A phenylalanine on the face of a helix was the landmark of this site on the STAS/SEC14 domain-containing protein from Hymenobacter, with a β-strand on one side of it and charged helical residues on the other. The binder was a 67-residue minibinder. All structures and binding effects described here were computed, and none is an experimental finding.

Target sequence: MLTELTNGFGKVYLTIDYDAANRWVHNNWIGYQTYTGVLAGADACLFPIRENHCAYLLNDNRQVLGPWDHAVEWIATNWAPRATEAGLTHFAHIVSAESLAADSARSMFLGIGGRLHMRMFSNAEEAQDWLRAAQMEAGRTK

Starting binder: RRLRITIFDDDDDDDDDYVTVTYNFPFAPDARVLASIDFDFGIPDDSSGHSFRIEVTDDDGNTYTLR

Modelled complex:
């Protein structure tokens, strides 16, 4: 099921899709991100996480333009605990290493401080492999 | 069926700060689904000067205010 978020200019800035075959929520962020847009997008993906009992998030920022630093503290202190309570355990973040969005992501990683497993990747294949490995390990321990 | 959630930043400094979330459900959403959405949207009233309002609109044109 695809969820689309549009900003006040009528542009889709985020798509959220529960990938039932791979059992992760897939976010694709596009373009410049407003502060309201980041807060709304972060919360919107909690619905499919909770409804599908999904512990895994594939969050793609490769098409993000500019930074989103002002939202980092809220994500780390407000969103991340609520995401953990919703069932999220692994947050795979894909971002271009040289981008301003990557600077924001590093700040978020530090602020989350181990509340959930977050890792940054420069390509989707490594991010997906990490999530699959986590899913296989969870199946082996129980 | 579509359920559209519009999040308004009611601060008077920036009047282009709204976003629309469009959920596509295979069934019409009911009170349980609406309550789950309301629970998941924890956007703060916060001391940064932002005040957020959330409206939900279904495909039948009904509008619900969550906050």
């Amino acid at each position: 099921m695809l969820t689309e978020l549009t900003n006040g200019f009528g542009k889709v800035y985020l798509t959220i899709d529960y990938d039932a075959a791979n059992r992760w929520v897939h976010n694709n962020w596009i373009g410049y991100q407003t502060y309201t847009g980041v807060l709304a997008g972060a919360d919107a993906c909690l619905f499919p996480i909770r409804e599908n009992h999904c512990a895994y998030l594939l969050n793609d920022n490769r098409q993000v333009l500019g930074p989103w630093d002002h939202a980092v503290e809220w994500i780390a202190t407000n969103w991340a605990p609520r995401a953990t309570e919703a069932g999220l355990t692994h947050f795979a973040h894909i971002v271009s290493a040289e981008s301003l969005a990557a600077d924001s992501a590093r700040s978020m990683f530090l602020g989350i401080g181990g509340r959930l497993h977050m890792r940054m990747f420069s390509n989707a294949e490594e991010a997906q492999d990490w999530l699959r490995a986590a899913q296989m390990e969870a199946g082996r321990t129980k | 069926r579509r359920l559209r959630i519009t999040i308004f930043d009611d601060d008077d400094d920036d009047d282009d700060d709204y976003v629309t979330v469009t959920y596509n459900f295979p069934f019409a959403p009911d009170a349980r689904v609406l309550a789950s959405i309301d629970f998941d949207f924890g956007i703060p009233d916060d001391s940064s000067g932002h005040s957020f309002r959330i409206e939900v609109t279904d495909d039948d044109g009904n509008t619900y205010t969550l906050r």

In the starting model, the binder's second strand paired with the target, the backbones of binder Y18, T20 and T22 hydrogen-bonding to those of target G8, T6 and E4. Binder Y23 and F25 on that strand and V33, S36 and I37 on the helix surrounded the landmark, target F47. The loop after the binder's helix lay against target L39, A40, D43 and A44. Each variant was built on the current lead and compared with it; replacements always refer to the binder.

When introduced into the starting binder, Y23R impaired predicted binding. The tyrosine had rested on target T3 and F47 and hydrogen-bonded to the backbone of target A44. The arginine variant could not be placed reliably, so loss of the ring's packing in this setting was only a possible cause.

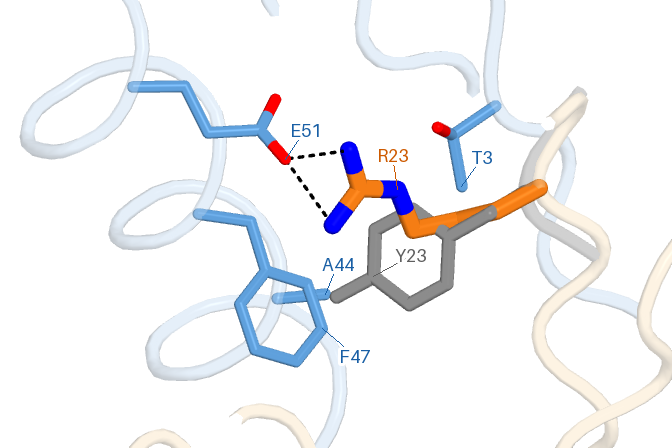
Y23R, with the old side chain in gray, the new one in orange, and target T3, A44, F47 and E51 in blue. Throughout, dashed lines are the polar contacts of just the one model drawn; the text follows the consensus of the predictions, so the two can differ.

The outcome of G42D was a predicted gain in binding. The loop glycine had offered only a backbone hydrogen bond to target D43. Aspartate kept it and added packing and a salt bridge with target R82. That charge pairing apparently outweighed the loss of the contacts from binder V21 and Y23 to target A44, and this variant became the current lead.

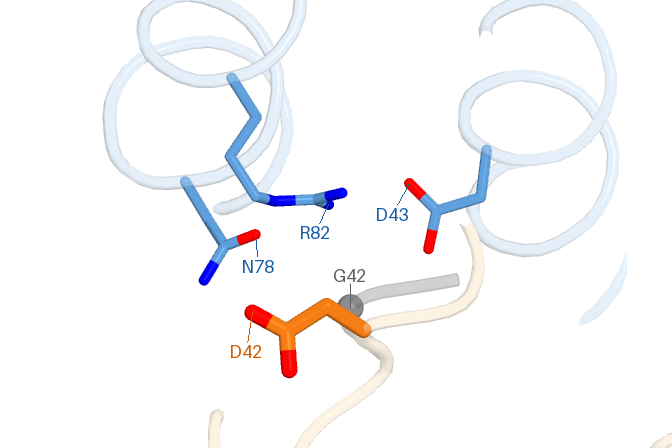
G42D beside target D43, N78 and R82.

The short version for T20E + D42H: much worse predicted binding. Binder T20 had paired with target T6, and D42 with target R82. No dependable complex emerged. Glutamate suits a strand less well than threonine, and histidine lacks the negative charge for the salt bridge, so either could have been responsible.

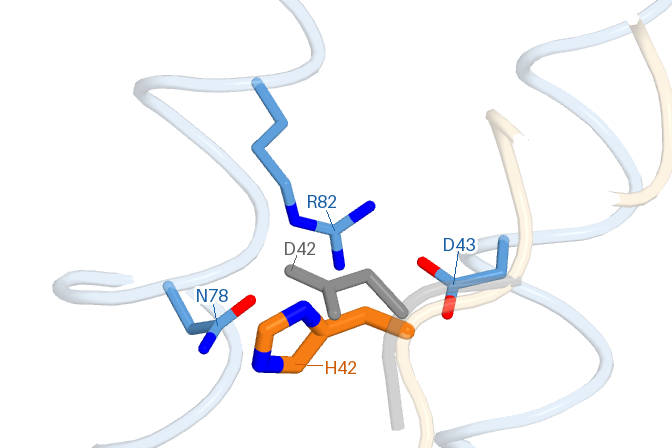
D42H with target D43, N78 and R82.

The predicted affinity conferred by F25W + F39Y + D42T trailed far behind that of the current lead. Binder F25 had touched target M1 and F47, and F39 on the helix had leaned on target R50. Both rings grew while the salt-bridging aspartate was removed, and without a trustworthy pose their effects could not be separated.

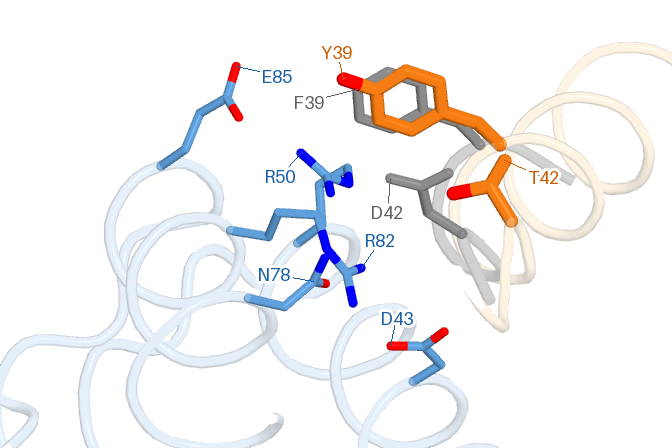
D42T and F39Y among target D43, R50, N78, R82 and E85.

When introduced into the current lead, D16N + S36E had no real effect on predicted binding. Asparagine on the second strand packed against target F9 as the aspartate had. Glutamate on the helix kept the contact with target F47 and added a salt bridge to target R50, yet the pair brought no net benefit and was not kept.

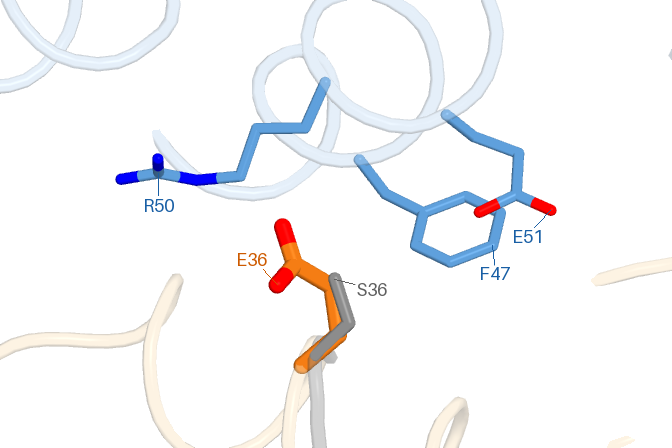
S36E near target F47, R50 and E51.

The outcome of Y18F + F41V was a predicted loss of binding. Binder Y18 had lain against target G8, and F41 in the loop had covered target D43 and A44. The variant's placement was uncertain. Shrinking a phenyl ring to valine seemed a bigger disturbance than removing a hydroxyl, but neither replacement was tested alone.

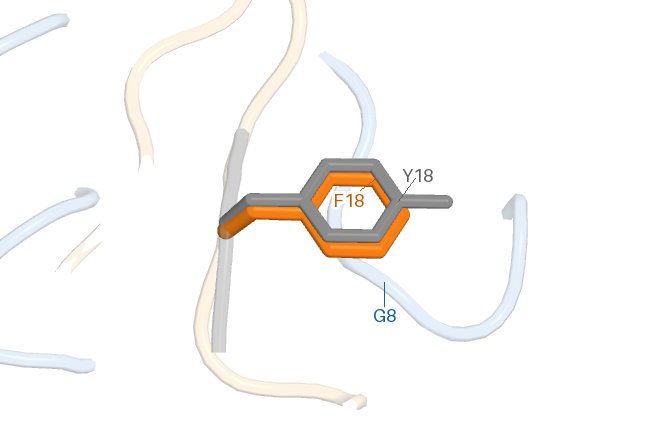
Y18F next to target G8.

The short version for Y23T + D42H + S47L: far weaker predicted binding. The variant gave up a ring on target F47 and the charge facing target R82, while binder S47, in a loop, had no lasting contact to lose. No convincing pose was found, leaving those losses as plausible explanations only.

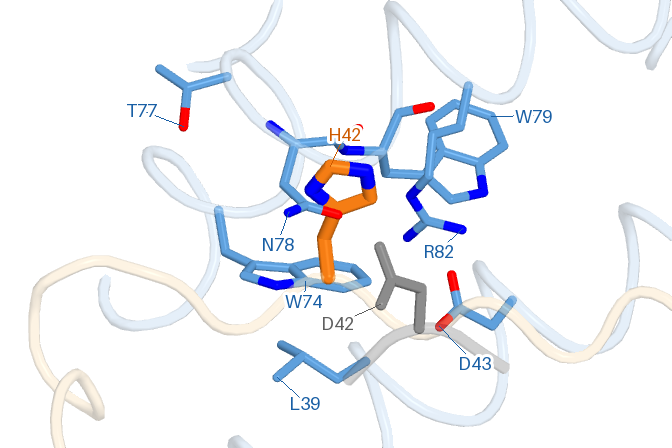
D42H laid onto the earlier design's pose, near target D43, W74, N78 and R82.

The predicted affinity conferred by D40T + I43L exceeded that of the current lead, and both were carried forward. Binder D40, on the helix, had made a salt bridge with target R50 and hydrogen bonds to target F47 and R82. Threonine instead hydrogen-bonded to target R50 and packed against target F47 as well as L46, its methyl group perhaps suiting this partly nonpolar spot. Leucine touched target L39 as isoleucine had. Binder V21 and Y23 also regained target A44, and binder S36 hydrogen-bonded to target E51.

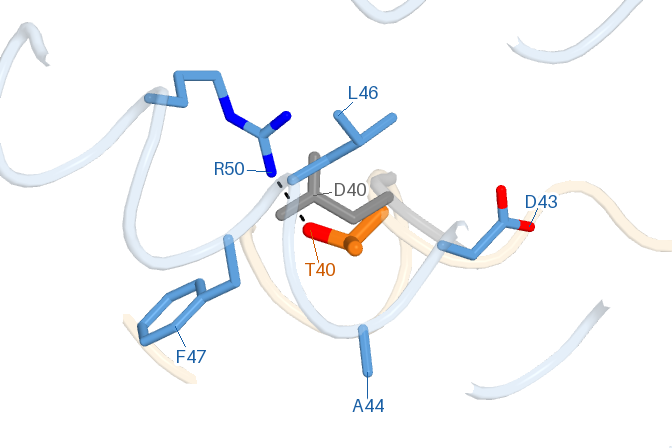
D40T with target D43, A44, L46, F47 and R50.

When introduced into this binder, F25Q severely impaired predicted binding. The phenylalanine had nestled against target M1 and F47. Although the variant gave no reliable structure, a polar amide was probably a poor substitute for a ring against these hydrophobic side chains.

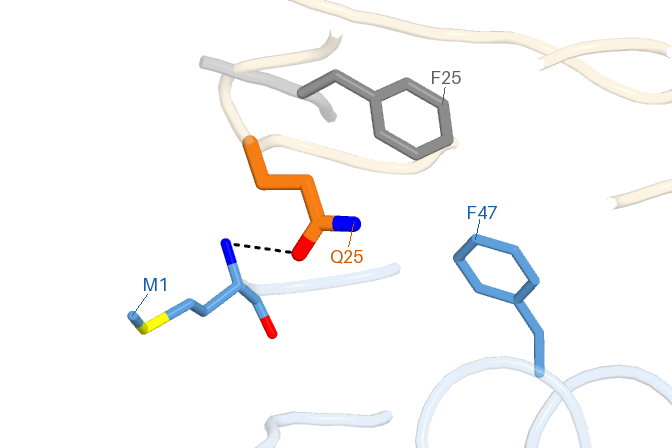
F25Q beside target M1 and F47.

The outcome of Y18E + Y23R was a predicted gain in binding, and the variant became the current lead. Binder E18 kept the backbone bond to target G8 but no longer packed there. R23 still lay along target T3 and F47, trading the hydrogen bond to target A44 for a salt bridge with target E51. Binder D9 and D17 gained hydrogen bonds to target T36 and T34, while binder D16, V21 and N24 lost contacts with target F9, A44 and L2. Since Y23R alone had hurt the starting design, its value seemed to depend on Y18E or the replacements adopted in between.

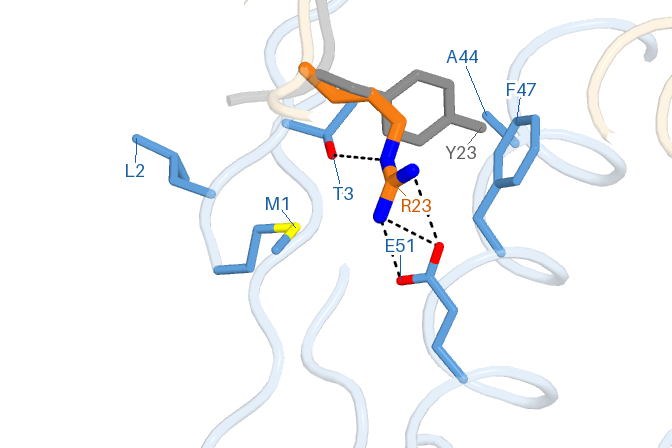
Y23R among target M1, L2, T3, A44, F47 and E51.

The short version for D15P + F39R: binding was expected to be worse. Binder position 15, on the second strand, made no consistent contact before or after. R39 lost the packing that phenylalanine had made against target R50, and binder D9 stopped packing on target T36, although V19 reached target A40. The missing ring or proline's backbone constraint could have been the cost.

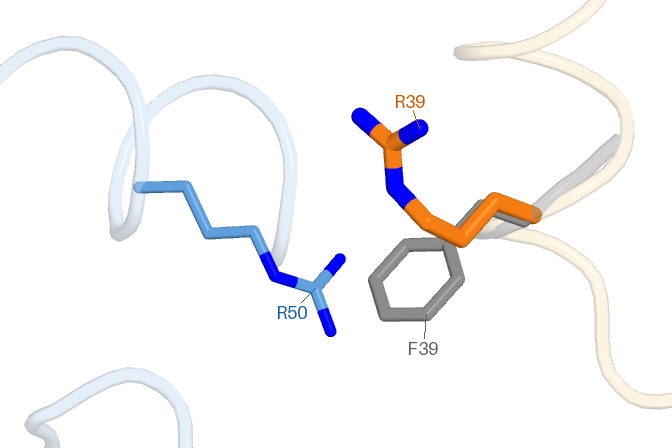
F39R and target R50.

The predicted affinity conferred by D13P + F39R trailed that of the current lead. Binder loop position 13 held no steady contact either way, while R39 put a positive charge close to target R50. Binder D9 let go of target T36, though I5 and V19 picked up target F47 and A40. Two setbacks sharing F39R suggested that target R50 preferred a ring to a like charge, but each also included a proline.

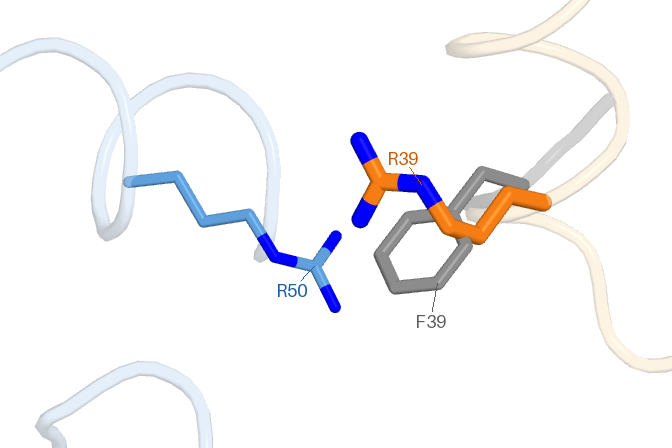
F39R shown with target R50.

When introduced into the current lead, T40D + F41V sharply impaired predicted binding. This reversed the threonine that touched target F47 and R50 and removed a ring now spanning target A40, D43, A44 and F47. The binding geometry was unresolved, but valine was probably too short to cover that patch.

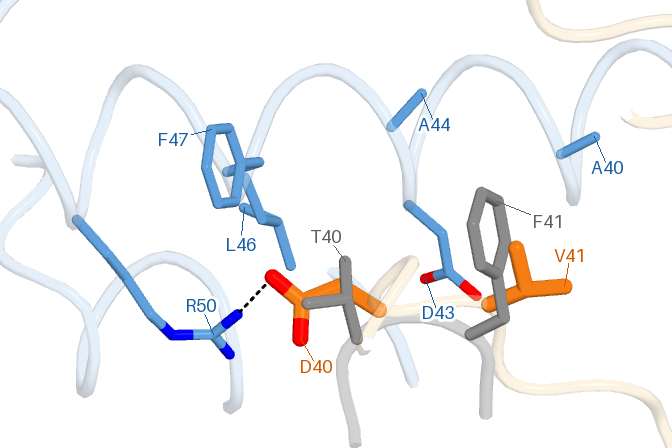
T40D and F41V with target A40, D43, A44, L46, F47 and R50.

The outcome of R1S + D16F + S36E was a predicted gain in binding, and all three were kept. Binder strand positions 1 and 16 had no stable target contact in either form. E36 packed against target F47, which serine had only grazed. S36E had earlier been part of a neutral pair, so the contacts did not fully explain the gain.

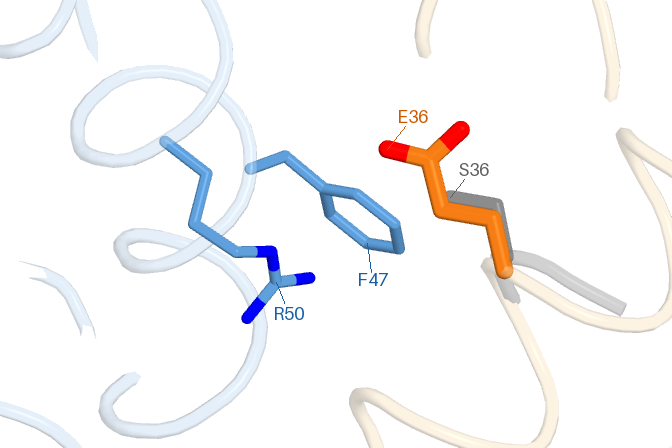
S36E beside target F47 and R50.

The short version for T20Q: much worse predicted binding. Binder T20 had shared a backbone hydrogen bond with target T6, which glutamine could in principle also make, yet no credible pose resulted. The β-branched threonine may have helped hold the strand in its pairing shape.

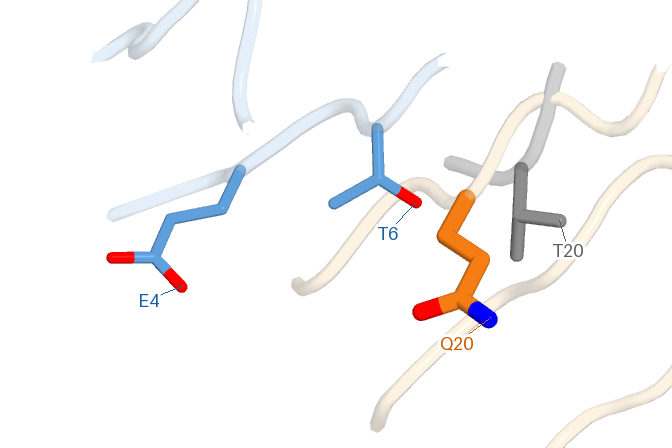
T20Q across from target E4 and T6.

The predicted affinity conferred by D15P fell short of that of the current lead. Where aspartate had made no regular contact, proline packed against target G8 and F9 and formed a backbone hydrogen bond with the former. Binder F16, E18 and V19 also gained packing. However, binder D9 and D17 lost their hydrogen bonds to target T36 and T34, which may have been worth more than the additions.

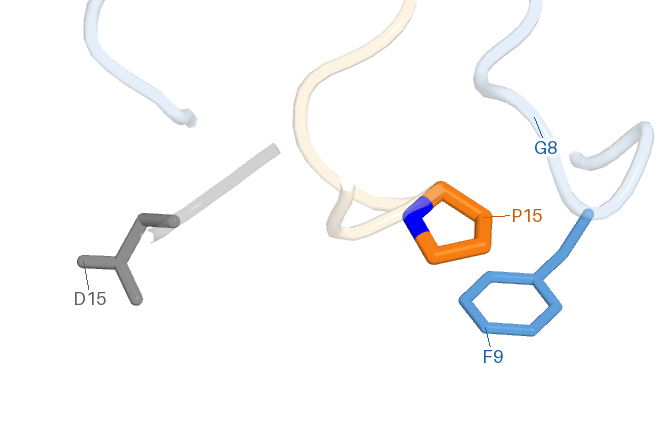
D15P near target G8 and F9, with the old binder laid onto the new pose.

When introduced into this binder, E18Y + E36R + T40I greatly impaired predicted binding. Tyrosine returned beside target G8, arginine reversed a charge near target F47 and R50, and isoleucine removed the hydroxyl suited to bonding with target R50. The complex could not be modelled with confidence, so a poorer fit around that target arginine remained a guess.

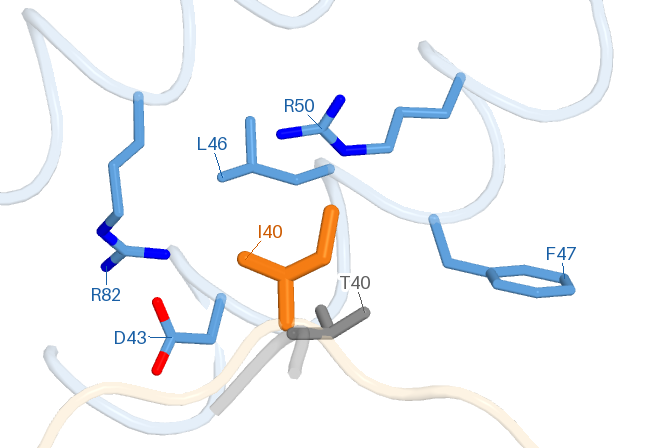
T40I among target D43, L46, F47, R50 and R82.

The outcome of F41H was a large predicted loss of binding. Phenylalanine had covered target A40, D43, A44 and F47, and the histidine variant found no well-defined placement. Together with both variants containing F41V, this suggested that the patch needed a large, nonpolar side chain.

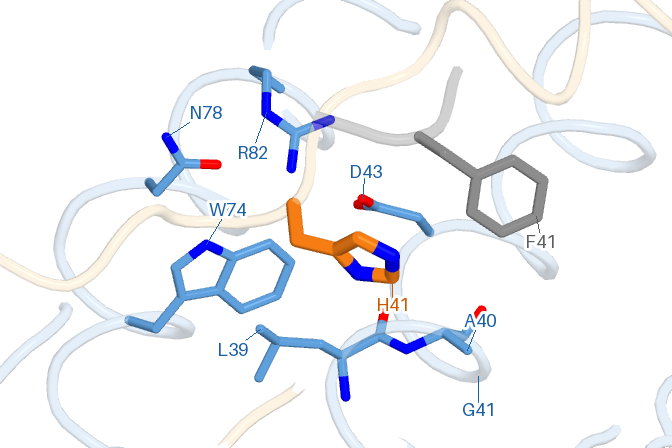
F41H laid onto the earlier design's pose, near target L39, A40, D43 and W74.

The best design overall came from the R1S + D16F + S36E variant and carried R1S + D16F + Y18E + Y23R + S36E + D40T + G42D + I43L in all. It was predicted to bind far better than the starting binder, with a confidently modelled interface.

Final binder: SRLRITIFDDDDDDDFDEVTVTRNFPFAPDARVLAEIDFTFDLPDDSSGHSFRIEVTDDDGNTYTLR

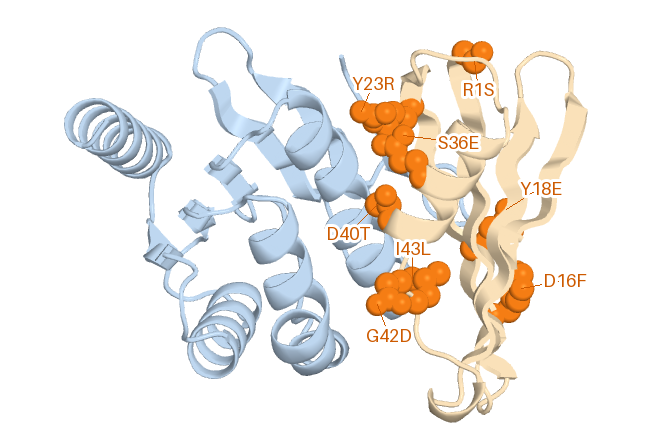
The final complex, with the target in pale blue, the binder in pale orange and side chains that differ from the start as orange spheres.

The predictions favored a binder that paired its strand with target G8, T6 and E4 through positions 18, 20 and 22, keeping threonine at 20. They favored enclosing target F47 with phenylalanines at binder 25 and 41, supported by I37 and the nonpolar parts of R23, E36 and T40. Around that core, the preferred binder residues were aspartate at 42 for target R82, threonine at 40 and phenylalanine at 39 for target R50, an aliphatic residue at 43 for target L39 and, in the later background with E18, arginine at 23 for target E51. The models disfavored polar or smaller side chains at binder 25 and 41, long polar ones at 20, and proline at 15, which cost the hydrogen bonds to target T34 and T36. On the less direct evidence of combined replacements, they also disfavored removing the acid at binder 42 or placing a positive charge beside target R50.